Biochemist: A proline flanked by valine and glycine sits in a loop of our target, a ChrR-like cupin domain-containing protein from Gammaproteobacteria. What suits that site?

The target sequence is: MSMLPMLVKDHDELLTLNNNEMPIYKDIMVPGLDVQPQYVDVNRGIWVLRVMFHPGVRLPMHYHTGTVHLWTLSGKWNYVEYPDQPQTAGCYLFEPGGSIHTFNVPEDNTEVTDTLMLVEGANVNFDENFDENGQYHSMLDANSITLLIEQYIQENGLEPASYIKPSMPDYAKNIKG

The starting minibinder, 63 residues long, is: SIEEEVEEGARQYLRMLSRQGDYRKLPKDPEYRERVRRAARRMLLVQFGDDGVEAIVSRYVEN

Structural biologist: That proline is target P31, within a loop stretch running from D27 to G32. Binder helices 1 and 3 meet this stretch, and helix 3 also lies against the target helix bearing L148 and E155. All structures and outcomes here are computed rather than measured, with each effect reflecting how a structure prediction rates the interface.

Biochemist: What does R19Q do in binder helix 1?

Structural biologist: It performs about the same as the start in silico, so the start remains the baseline. Arginine makes a salt bridge with target E107 and a hydrogen bond to the backbone of target G56, but lies beside the positive target R58. Glutamine keeps only the packing against R58, so lost attraction and relieved repulsion may cancel.

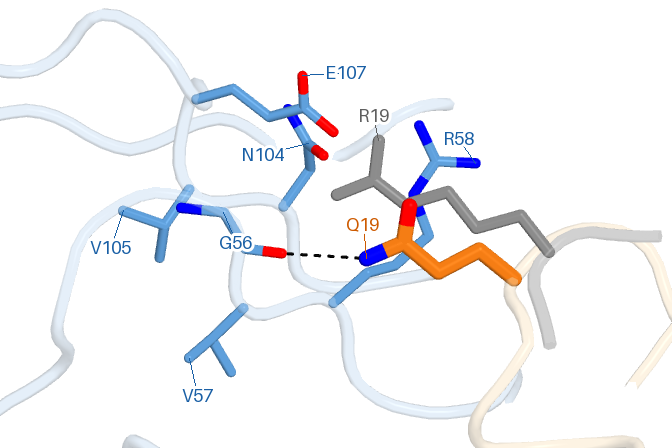
R19Q is shown with the old side chain in gray, the new one in orange, and target residues including G56, R58 and E107 in blue. Throughout, dashed lines are the polar contacts of just the one model drawn; the text counts only contacts that most of the models share.

Biochemist: And Q47R, in helix 3?

Structural biologist: This design outperforms the baseline in silico and replaces it. Glutamine has no consistent target partner, whereas arginine donates a hydrogen bond to the backbone of target H137. Its longer reach may be what helps.

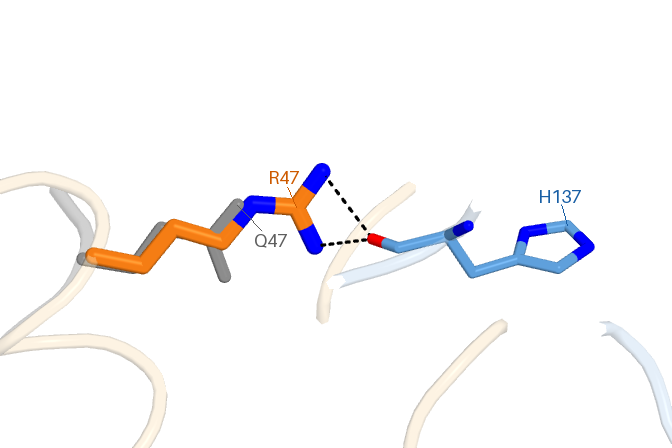
Q47R is shown beside target H137.

Biochemist: With that carried forward, how does R41H fare in the same helix?

Structural biologist: It comes out about level and is not kept. The salt bridge to target E155 gives way to a glancing contact, while binder L45 gains packing against target Q151. Either the bridge contributes little or the new packing compensates.

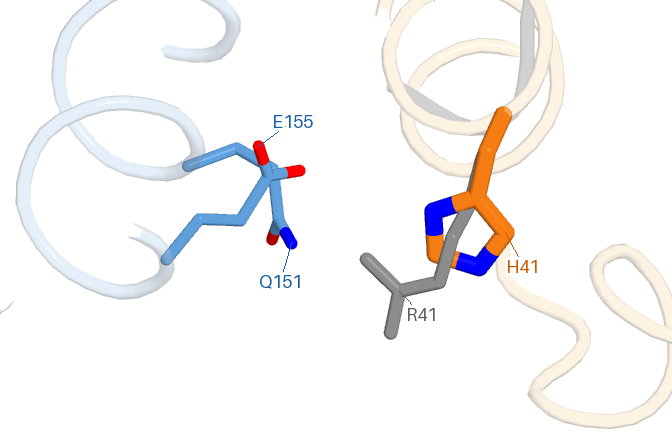
R41H appears with target Q151 and E155.

Biochemist: What about Q12R in helix 1?

Structural biologist: There is no appreciable change in silico, so glutamine stays. Both side chains hydrogen-bond to target H137 and rest against it, and arginine adds a salt bridge with target D127. Pairing charges means shedding water, which may offset the attraction.

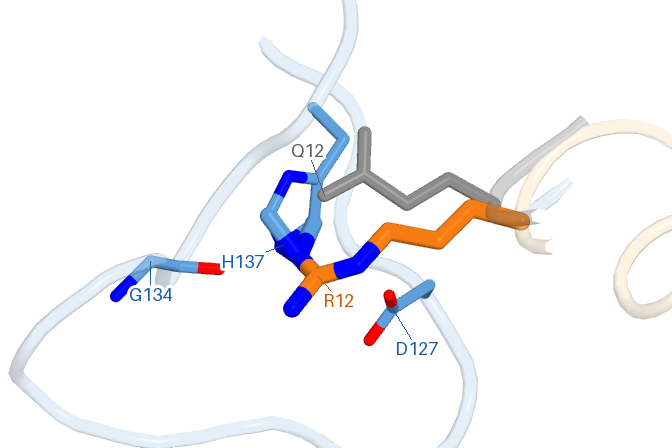
Q12R is drawn near target D127, G134 and H137.

Biochemist: How does R35N do in helix 3?

Structural biologist: It underperforms the baseline by a wide margin in silico. Arginine pairs with target D27 and lies against target P31. Asparagine still hydrogen-bonds to D27, but loses the charge pairing and the proline contact. Those losses apparently outweigh new links from binder R38 to target E155 and N156.

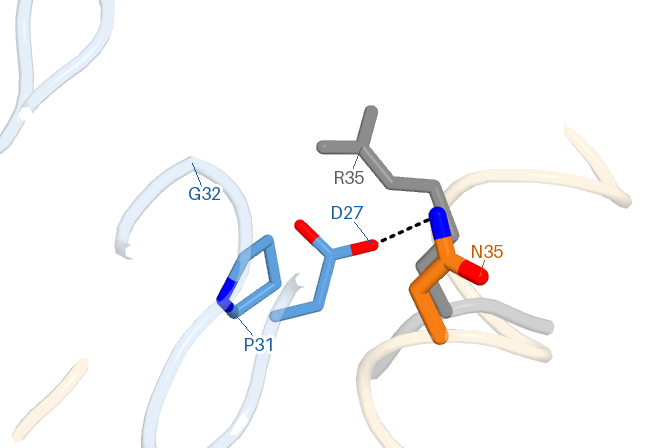
R35N is shown with target D27, P31 and G32.

Biochemist: And A39H, one turn along?

Structural biologist: This also underperforms heavily in silico. Alanine rests its methyl group on target V30. With histidine, the prediction cannot place the binder reliably, so there are no new contacts to interpret. Crowding is plausible but remains a guess.

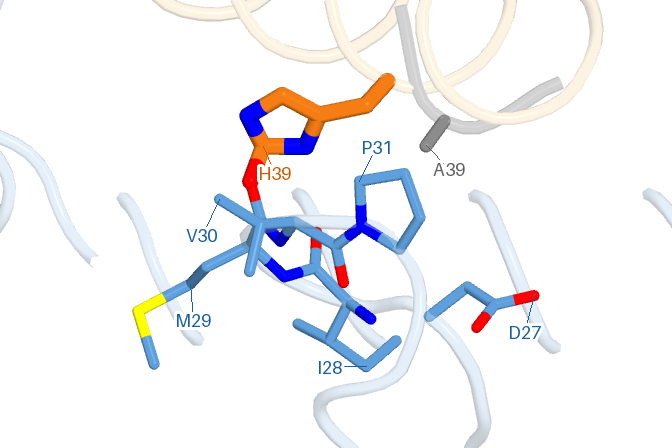
A39H appears beside the target stretch from D27 to P31.

Biochemist: What happens with L17K in helix 1?

Structural biologist: The design underperforms in silico, and leucine stays. Leucine touches both V30 and P31 of the target, while lysine keeps only V30. A branched hydrocarbon probably covers this nonpolar patch better than a flexible chain with a charged tip.

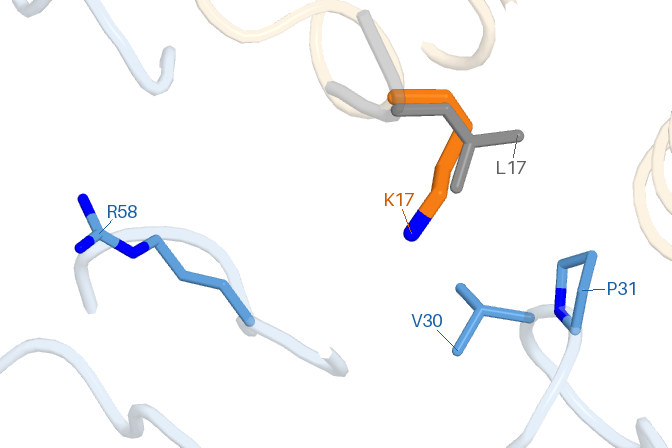
L17K is drawn with target V30, P31 and R58.

Biochemist: And A10M, also in helix 1?

Structural biologist: It outperforms the baseline in silico and is carried forward alongside Q47R. The contacts don't explain why: neither residue steadily touches the target, and binder R47 even loses its hydrogen bond to target H137. Methionine might improve packing within the binder.

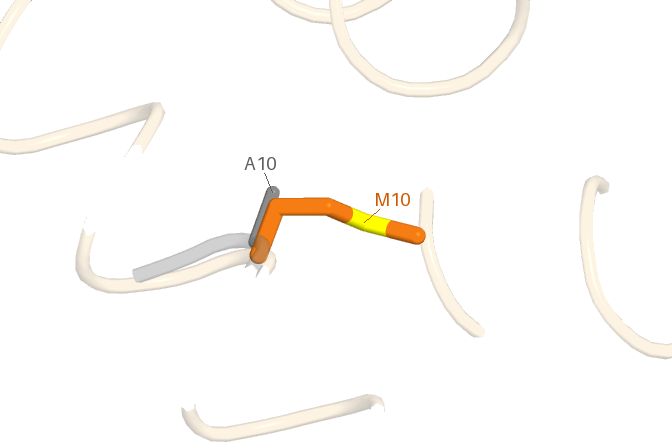
A10M is shown with no target residue close enough to draw.

Biochemist: What does R42I do in helix 3?

Structural biologist: In silico, it underperforms the new baseline. Arginine hydrogen-bonds to the backbones of target D27 and I28, pairs with target E155, and lies against target L148, Q151 and Y152. Isoleucine retains only the packing on Q151 and Y152. Arginine's advantage is probably that it engages the target's loop and helix at once.

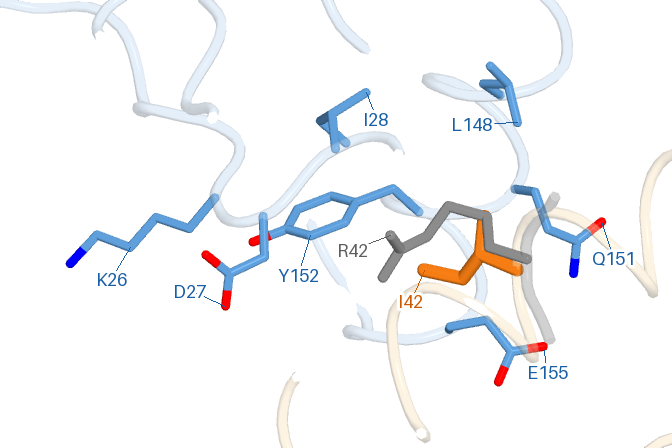
R42I appears among target residues including D27, I28, L148, Q151, Y152 and E155.

Biochemist: How about Y13Q in helix 1?

Structural biologist: That mutation underperforms in silico as well. Glutamine preserves tyrosine's hydrogen bond to the backbone of target M29 but loses the contact with target V30. This suggests that the aromatic ring contributes something beyond positioning a polar group.

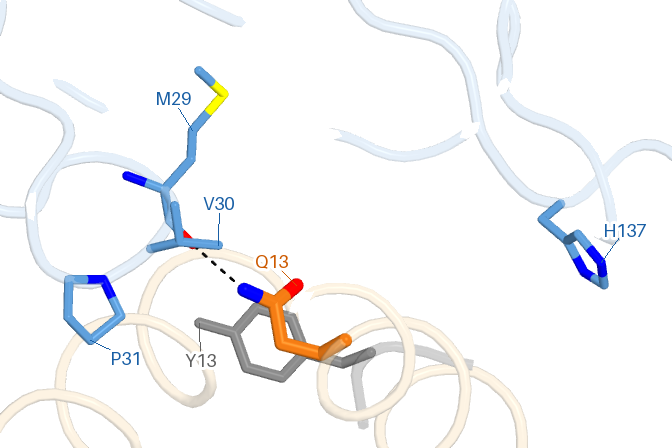
Y13Q is shown near target M29, V30, P31 and H137.

Biochemist: What about R35W in helix 3?

Structural biologist: It underperforms by a large margin in silico. Tryptophan touches target D27, M29, V30 and P31 and hydrogen-bonds to the D27 backbone, but the salt bridge is gone. Binder Y32 and V36 also lose target P31, and binder Y13 loses target V30. Since both asparagine and tryptophan fare poorly, the missing charge is a likely common cause.

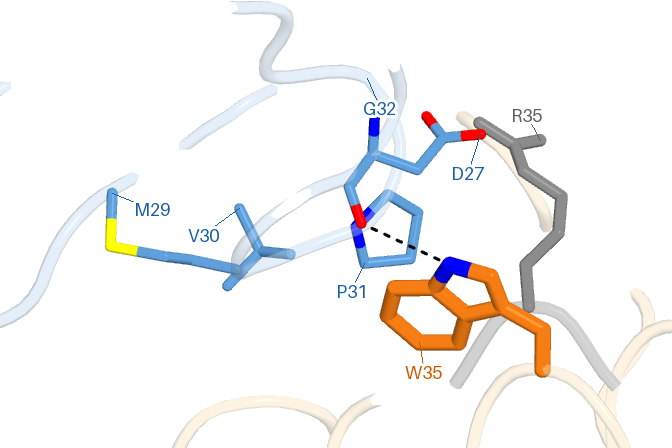
R35W is drawn against target D27, M29, V30, P31 and G32.

Biochemist: And V36I, next door?

Structural biologist: Isoleucine underperforms valine in silico. Valine sits against target P31, whereas isoleucine only grazes it despite having an extra carbon. Shape seems to matter more here than added hydrophobicity.

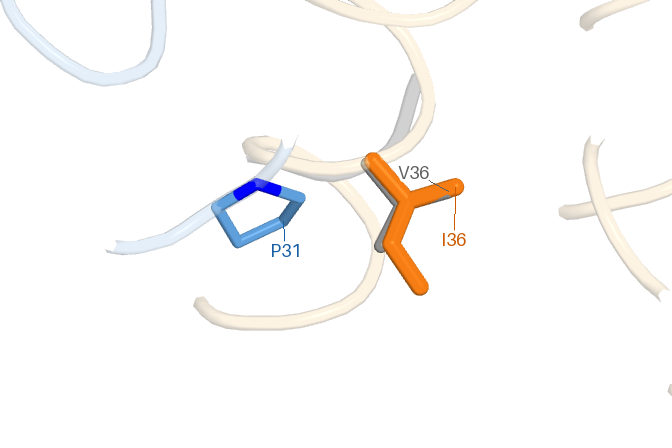
V36I is shown beside target P31.

Biochemist: How does R41K compare, in that same helix?

Structural biologist: It roughly matches the baseline and is not adopted. Lysine gives up the salt bridge to target E155 and finds no stable replacement. Together with the histidine design, this suggests that the bridge from binder position 41 is dispensable.

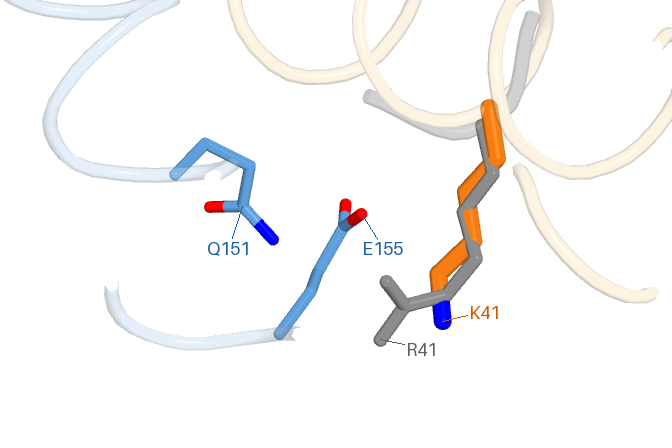
R41K appears with target Q151 and E155.

Biochemist: What does A39W do?

Structural biologist: The design underperforms in silico. Where alanine touches target V30, tryptophan spreads across target M29, V30 and P31 and hydrogen-bonds to the M29 backbone. Meanwhile, binder Y13 loses its own hydrogen bond there and its V30 contact, and binder Y32 loses P31. The large ring appears to gain contacts at its neighbours' expense.

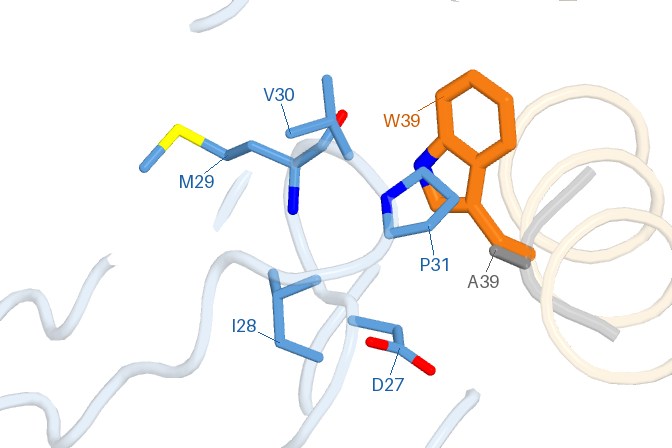
A39W is drawn with target D27, I28, M29, V30 and P31.

Biochemist: And G21A, in helix 2?

Structural biologist: It far outperforms the baseline in silico, and joins A10M and Q47R. Glycine has no steady target contact, while alanine nestles against target G56 and E107 and forms a backbone-to-backbone hydrogen bond with G56. Its methyl group may supply packing while steadying the helix. Contacts also shift elsewhere: binder Q20 meets target V30 as binder Y13 and L17 leave it, and binder Q12 touches target D127, which now has the like-charged binder E8 nearby.

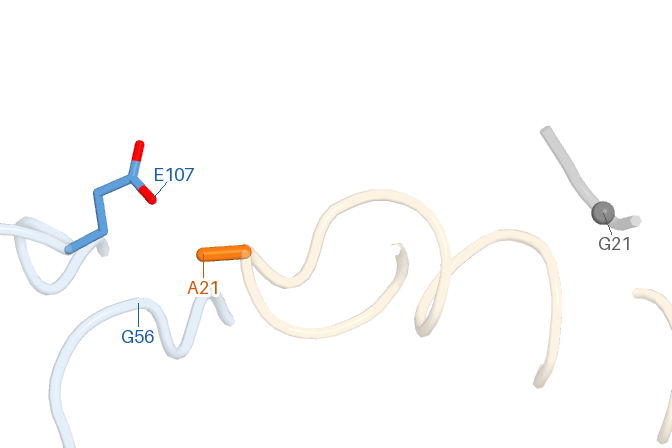
G21A is shown near target G56 and E107, with the old binder laid onto the new pose.

Biochemist: On that baseline, what does R19Y do in helix 1?

Structural biologist: It underperforms sharply in silico. Arginine now lies against target E128 and forms a salt bridge with it, while tyrosine only brushes it. Binder Q20 also loses a hydrogen bond to the backbone of target R58. R19Q made little difference when arginine had other partners, so the charge may matter more in this arrangement, or the ring may simply fit poorly.

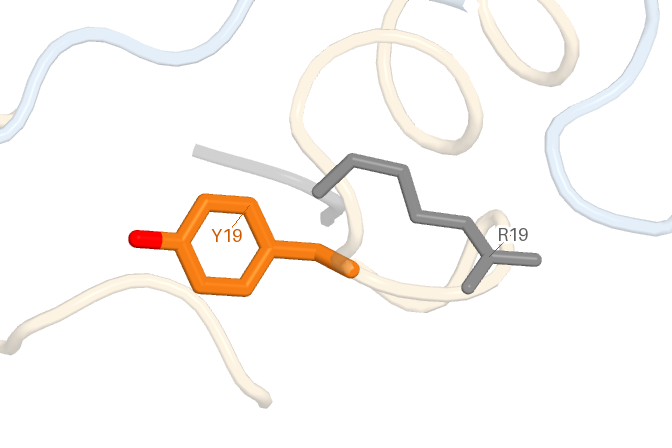
R19Y is shown with the old binder laid onto the new pose and no target residue close enough to draw.

Biochemist: What about A39W in helix 3 with G21A present?

Structural biologist: Here it underperforms greatly in silico, so alanine stays. Alanine only skims the target loop. Tryptophan presses against target D27 and P31, but binder R35 loses both its salt bridge and its proline contact, and binder Y32 loses the proline too. New P31 contacts from binder L17 and D22 apparently cannot compensate. Every mutation at this position fits a need for a small side chain.

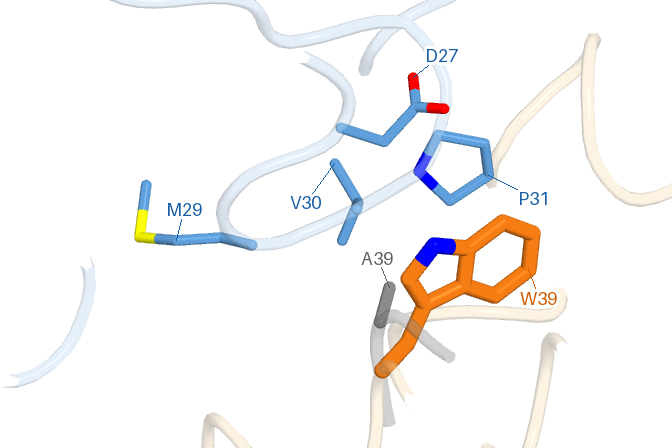
A39W appears beside target D27, M29, V30 and P31.

Biochemist: Which design is best overall?

Structural biologist: The one combining A10M, G21A and Q47R. It far outperforms the start in silico and has a confidently predicted interface, in which binder R47 again hydrogen-bonds to the backbone of target H137.

Its sequence is: SIEEEVEEGMRQYLRMLSRQADYRKLPKDPEYRERVRRAARRMLLVRFGDDGVEAIVSRYVEN

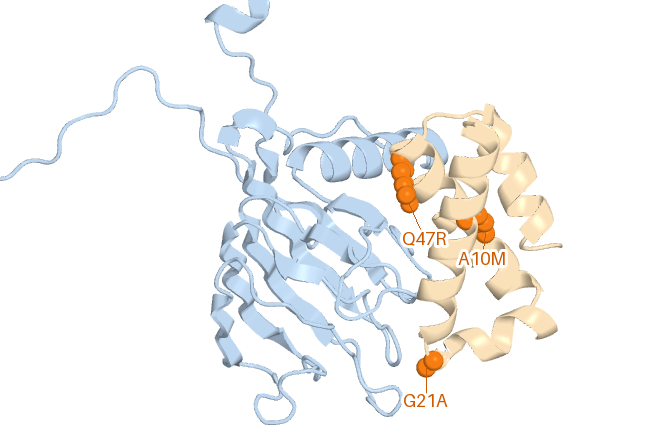
The whole final complex is shown with the target in pale blue, the binder in pale orange, and side chains that differ from the start as orange spheres.

Biochemist: So what does this target want from a binder?

Structural biologist: The predictions favor a close fit around the target's proline loop, supported by well-placed arginines. Binder R35 pairs with target D27, and binder R42 spans the target's loop and helix. Around them, the preferred binder residues are tyrosine at 13, leucine at 17, valine at 36 and a small alanine at 39. Binder M16, M43 and V46 add nonpolar packing, though no mutation tests them.

Away from that loop, the predictions favor alanine at binder position 21 against target G56 and E107, arginine at 47 and, in the final arrangement, arginine at 19 facing target E128. Methionine at 10 helps for reasons the contacts leave open, while positions 12 and 41 tolerate the mutations tried. The predictions argue against removing the charge at 35 or 42, adding one at 17, or putting bulk at 39, where new contacts can displace existing ones.